User: How can a binder grip a site where greasy side chains lie beside serine hydroxyls and the polar backbone of a strand? My target is a DUF2442 domain-containing protein from Eubacteriales, and the design is an 89-residue minibinder.

Target: MSSRSEMQPPTILRVMPLEGFRLRLELGSGSVLDLDMSNRLDTIRFCPLREPEVFQSVTTDGRRLYFGRALEITAEEAMSLAMVPPPRYVPGGEKSG

Starting binder: RNRLDPNATSAPYIDSRGRERTFPLLRRDGSLVFALQIPHRGRATGLIVAWRPRDRATIQVLGPNPDARAMARIGARALRRQGYRVEIQ

The predicted pose of the binder on its target:
Amino acid sequence: MSSRSEMQPPTILRVMPLEGFRLRLELGSGSVLDLDMSNRLDTIRFCPLREPEVFQSVTTDGRRLYFGRALEITAEEAMSLAMVPPPRYVPGGEKSG
Amino acid sequence: RNRLDPNATSAPYIDSRGRERTFPLLRRDGSLVFALQIPHRGRATGLIVAWRPRDRATIQVLGPNPDARAMARIGARALRRQGYRVEIQ
């Protein structure tokens, strides 16, 4: 493998759907991350998760989350979503508090 | 929950000596982008804090959590995609 192996995200050992469109991720080390999807359900990519059966179908192979065949999310994307808020008016404007 | 409320003024974490610490989240020279606690076996042994002092972001990694640095790199890539110039300390 290339030198990029150092940049692999932590492995997702388990995923558990929680109330309120949240996911609990147990990482291979034993660290725990909760990912809140509730504020992203209005996007084309994530709107399928509005269906509880789709959301609750989540599984993992350690490198991706799978919501049946509706959606797959890499471990890196899942951790990005858990950490980083969506951008504010970035494309067109400069809004600051 | 891992990501702290954007209005939080401090973040607890466990340092490398196992002591409970509180990291201040208010800065005069910038604003908080995010603060993420990483629990390991029930204790928040990792804390990642990202600041926007102007048109760039600084990420600070605190505590001995084994995933914190890899996650900080992930956070840095995500912020760079949003247009920030990012430094991890």

Model: It has to cover the nonpolar surface while supplying hydrogen-bond partners. This design uses a helix, a strand and nearby loops to reach both the target's M83 to P85 patch and its S29 to D34 stretch. Every structure and outcome here is computed, not measured.

User: Is binding gained or reduced with D67F in the binder?

Model: Greatly reduced, the prediction says. On the binder's helix, D67 hydrogen-bonds to target S29 and S31 and rests against P10 and L27. Phenylalanine keeps only the P10 contact, and binder H40 also lets go. The serines probably need a polar partner, so D67 stays.

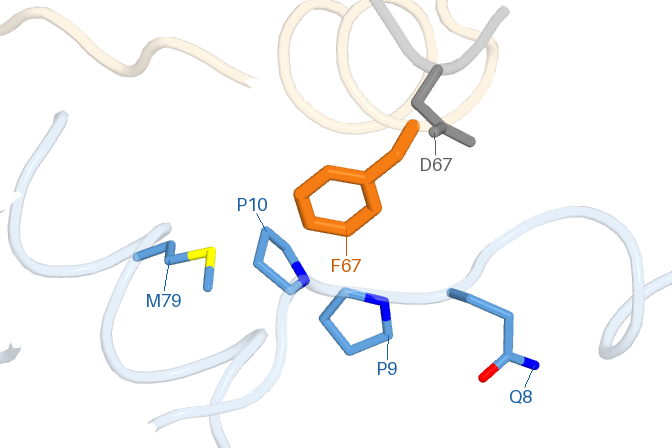
D67F near target Q8, P9, P10 and M79, with the old binder laid onto the new pose, the old side chain gray, the new one orange and target residues blue. Dashes in these pictures mark polar contacts in a single prediction; the text goes by what most predictions agree on, which may be fewer bonds.

User: Will the target be bound less tightly after R3L?

Model: No, about equally tightly, as modelled. Loop residue R3 touches target P85 and hydrogen-bonds to the M83 backbone, but sits near the target's positive R40. Leucine simply leans on M83. Relief from repulsion may offset the lost bond, and R3 is retained.

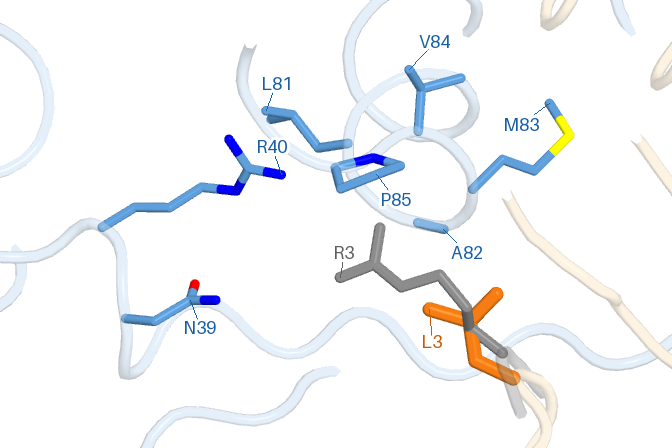
R3L beside target R40, M83 and P85.

User: I'm tempted to drop A78L. Would that mean missing a better binder?

Model: No, drop it; predicted binding declines steeply. Helix residue A78 fits against target V84, whereas leucine only grazes S80 and V84. The binder shifts and its N2 leaves the target strand, suggesting that the extra bulk fits poorly.

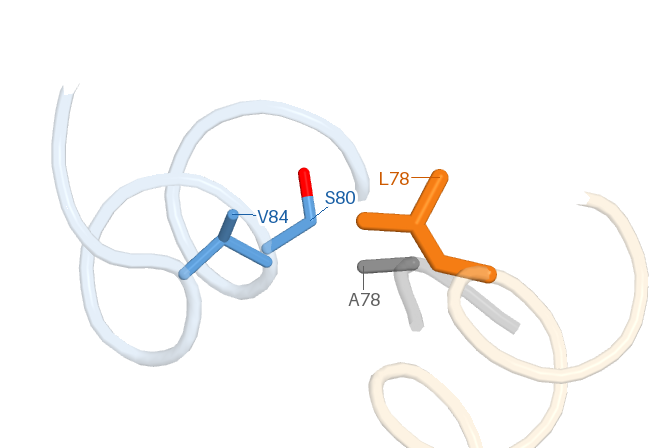
A78L with target S80 and V84.

User: Tell me whether the variant with H40R and R41D gains or loses affinity.

Model: It gains predicted affinity and becomes the best design so far. At the strand's end, H40 contacts target S29 and G30, while loop residue R41 brushes G30. Neither replacement holds a steady contact in this model. The binder shifts, bringing its V49 and W51 onto target M83 and releasing N2. Neither substitution can be credited alone.

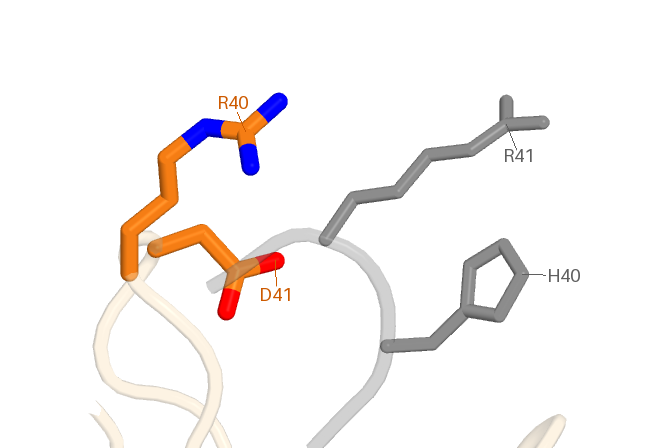
H40R and R41D, with the old binder laid onto the new pose and no target residue close enough to draw.

User: On that new background, is binding gained or reduced with P53D?

Model: Gained, by a large predicted margin. Strand residue P53 skims target P91, and aspartate has no lasting partner. The pose moves again: binder V49 and W51 leave target M83, and binder N2 regains its hydrogen bonds to the backbone of target V32 and D34. Local contacts don't explain the gain, which may be indirect. P53D joins the best design so far.

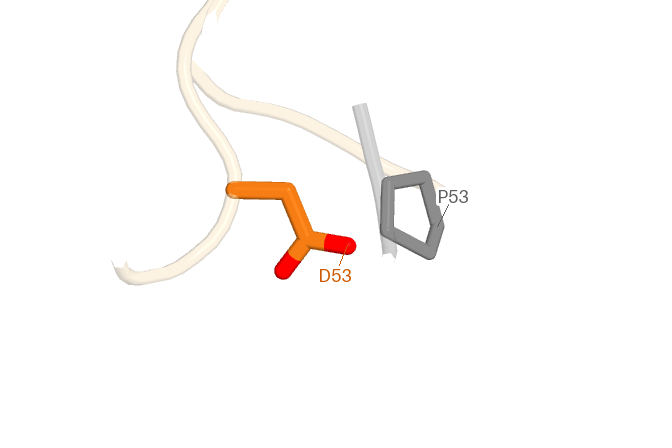
P53D, with the old binder laid onto the new pose and no target residue in drawing range.

User: Will the target be bound less tightly after P39T with G75E?

Model: Yes, far less tightly in the prediction, so both are discarded. Threonine preserves proline's backbone pairing with target V32. On the helix, G75 lies lightly against target M83 and V84, while glutamate presses on M83 and hydrogen-bonds to S80. The binder moves and loses its N2 hydrogen bonds. Crowding at position 75 is plausible, but this trial doesn't isolate it.

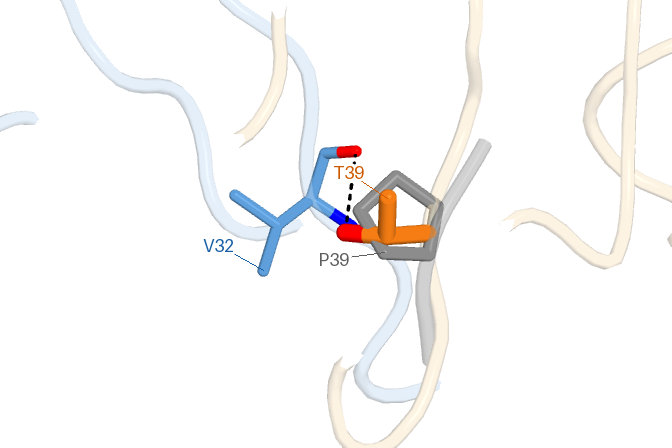
P39T beside target V32.

User: Would dropping I38L with I74M mean missing a better binder?

Model: No, it is expected to bind about the same. Strand residue 38 goes from grazing target S31 and L33 to sitting against them. On the helix, methionine keeps isoleucine's contacts with target P9, E76 and M79 but loses S80 and M83. The effects may cancel, and neither substitution is kept.

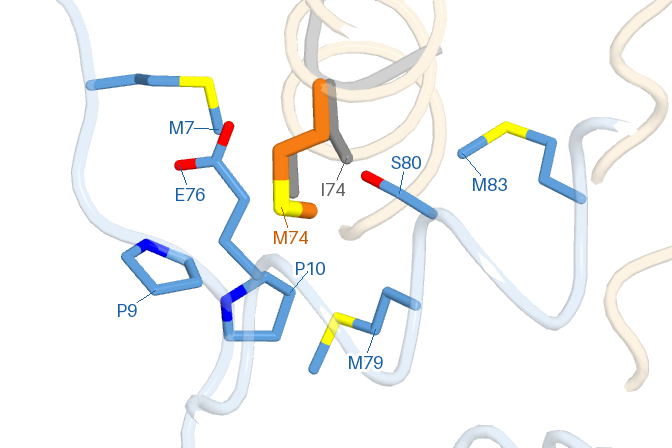
I74M among target P9, E76, M79, S80 and M83.

User: Tell me whether R77K gains or loses affinity.

Model: Neither; computed affinity is essentially unchanged. Both side chains reach from the helix to form a salt bridge with target E76, so either positive group seems adequate. R77 stays.

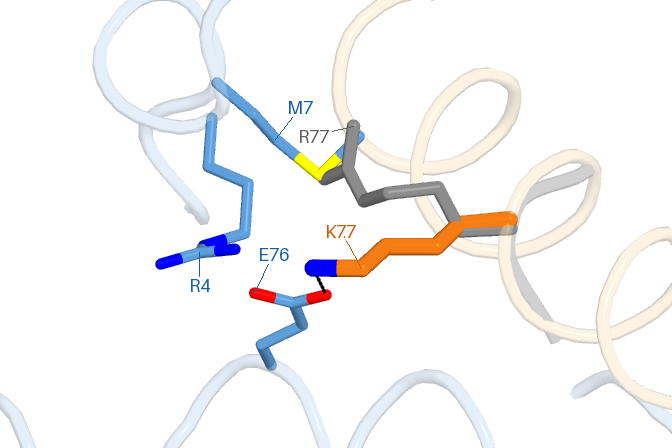
R77K with target R4, M7 and E76.

User: Is binding gained or reduced with L4F?

Model: Neither; it's predicted to be about the same. This loop position has no stable target contact with either side chain, so the ring presumably has nothing to grip. L4 remains.

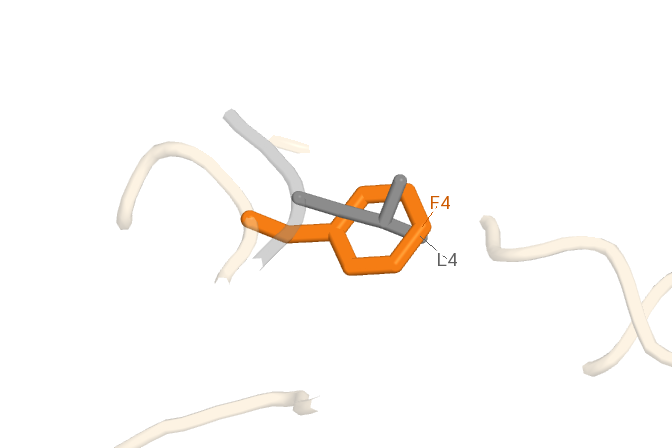
L4F, with no target residue near enough to show.

User: Will the target be bound less tightly after R40H with R52Y?

Model: Yes, much less tightly, as modelled. Binder R40, which in the best design so far hydrogen-bonds to the target's S29 backbone and touches G30 and S31, passes those contacts to histidine. At strand position 52, tyrosine removes a positive charge near target R88 and bonds to the M83 backbone. That sounds helpful, but binder R3 and V33 lose target P85, and binder F34 loses V84. The pair is set aside.

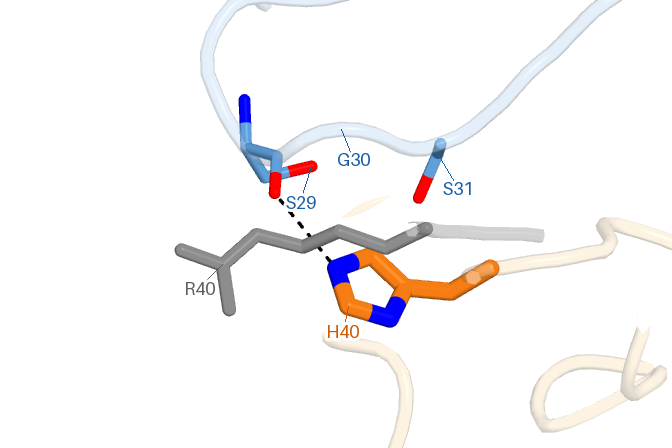
R40H beside target S29, G30 and S31.

User: I'm tempted to drop V33A. Would I miss a better binder?

Model: No, predicted binding is similar. Strand residue V33 rests on target P85, which alanine hardly reaches. That contact appears dispensable alone, but trimming it brings no gain, so V33 stays.

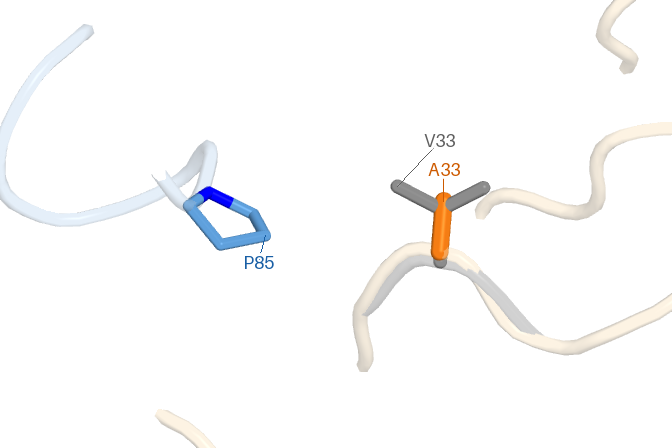
V33A next to target P85.

User: Tell me whether I74K gains or loses affinity.

Model: It loses a great deal of predicted affinity. I74 nestles among target P9, E76, M79, S80 and M83, whereas lysine finds no steady contact and the binder shifts. Burying a charge in this largely nonpolar spot is probably costly, so isoleucine is retained.

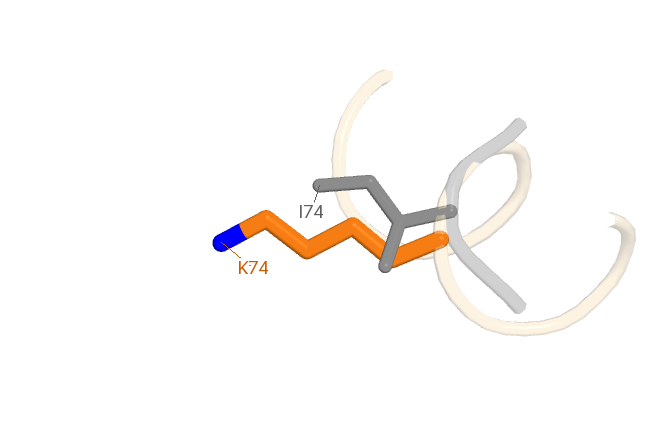
I74K, with the old binder laid onto the new pose and no target residue close enough to appear.

User: Is binding gained or reduced with F34D and I48V?

Model: Sharply reduced, in the prediction. Strand residue F34 covers target M83, V84 and P85, a patch that aspartate scarcely meets. On another strand, valine touches M83 more firmly than I48 does, but binder D67, I74 and A78 all lose some packing. Swapping a ring for a charge is the likelier cause, though untested alone. Neither is kept.

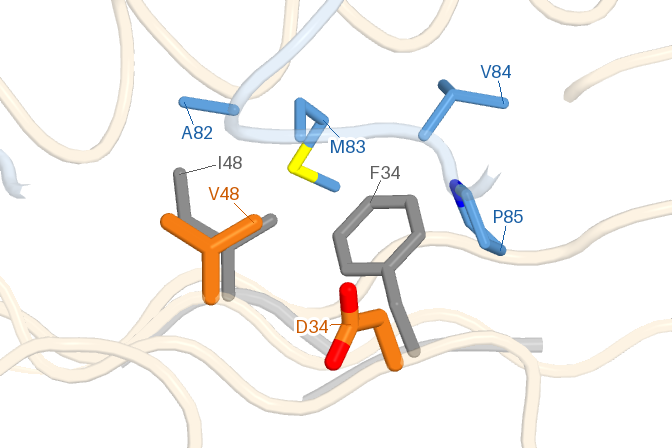
F34D and I48V with target A82, M83, V84 and P85.

User: Will the target be bound less tightly after L36P with A78L?

Model: Yes, predicted binding weakens, so neither carries forward. Positions 36 and 78 still touch target M83 and V84, respectively, but binder N2 loses its bond to target V32, and binder R3 and V33 leave P85. Proline may distort the strand, and A78L alone fares badly on the starting design, so either could contribute.

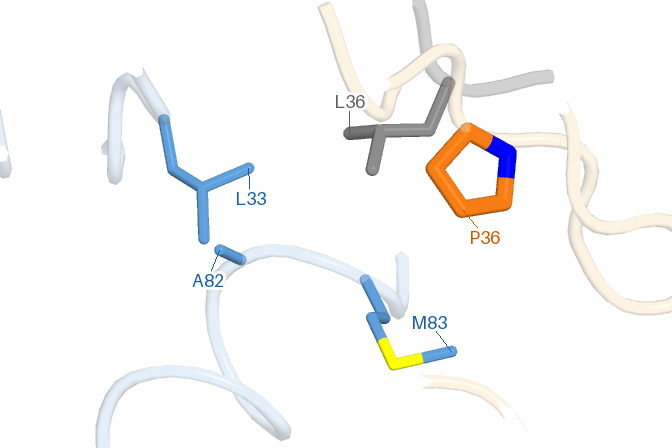
L36P near target L33, A82 and M83.

User: Would dropping R40H on its own mean missing a better binder?

Model: No, it is modelled to bind about the same, and R40 stays. Histidine keeps the target S29 bond and G30 contact, losing only S31. This suggests that the earlier pair's decline comes from R52Y, alone or in combination.

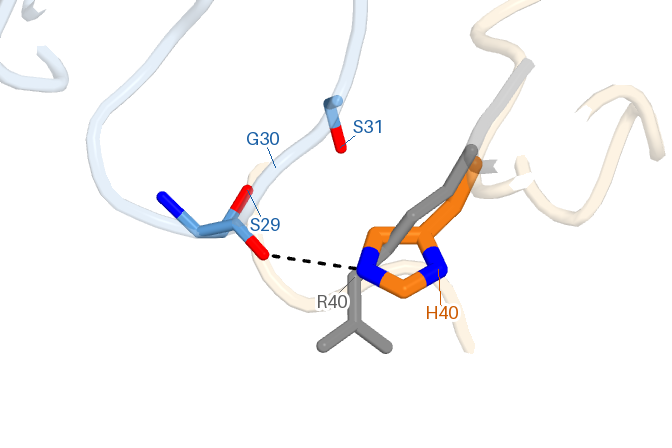
R40H with target S29, G30 and S31.

User: Tell me whether I74R with G75L gains or loses affinity.

Model: It loses heavily in predicted affinity and is not kept. No reliable pose emerges, so the new contacts are unknown. The original helix residues face the target surface around M83, where added charge, added bulk or both may be hard to accommodate.

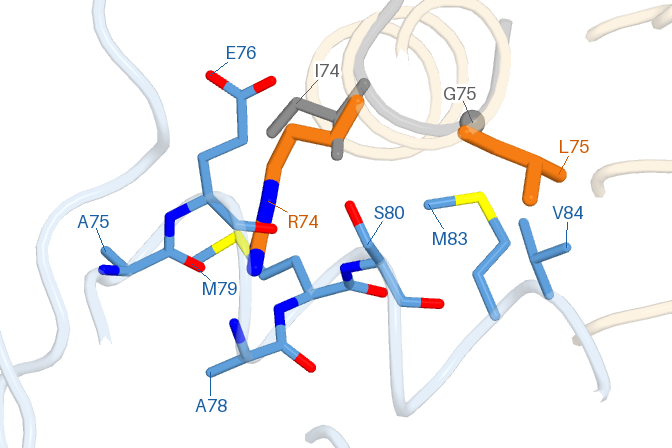
I74R and G75L laid onto the earlier design's pose, near target E76, M79, S80, M83 and V84.

User: Which design is best overall?

Model: The one carrying H40R, R41D and P53D, predicted to bind far better than the start, with a confidently modelled interface.

Final binder: RNRLDPNATSAPYIDSRGRERTFPLLRRDGSLVFALQIPRDGRATGLIVAWRDRDRATIQVLGPNPDARAMARIGARALRRQGYRVEIQ

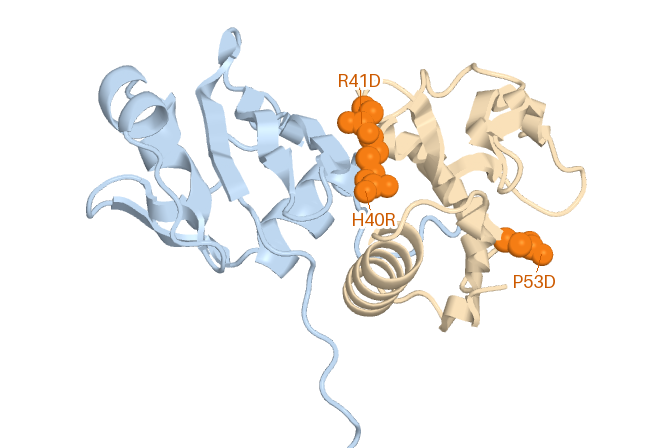
The final complex, with the target pale blue, the binder pale orange and side chains that differ from the start as orange spheres.

User: What does this target want from a binder?

Model: The predictions favor nonpolar cover for the target's M79 to P85 region, supplied by binder F34, L36, M71 and I74, with small residues at 78 and possibly 75. Beside it, they favor polar partners: binder D67 for target S29 and S31, N2 and P39 for the target strand's backbone, and arginine or lysine at 77 for target E76. They also favor aspartate at binder position 53 and the R40 and D41 pair, although direct contacts don't explain those gains. They argue against a charge at 74, phenylalanine at 67 and bulk at 78, and less certainly against aspartate at 34 and tyrosine at 52.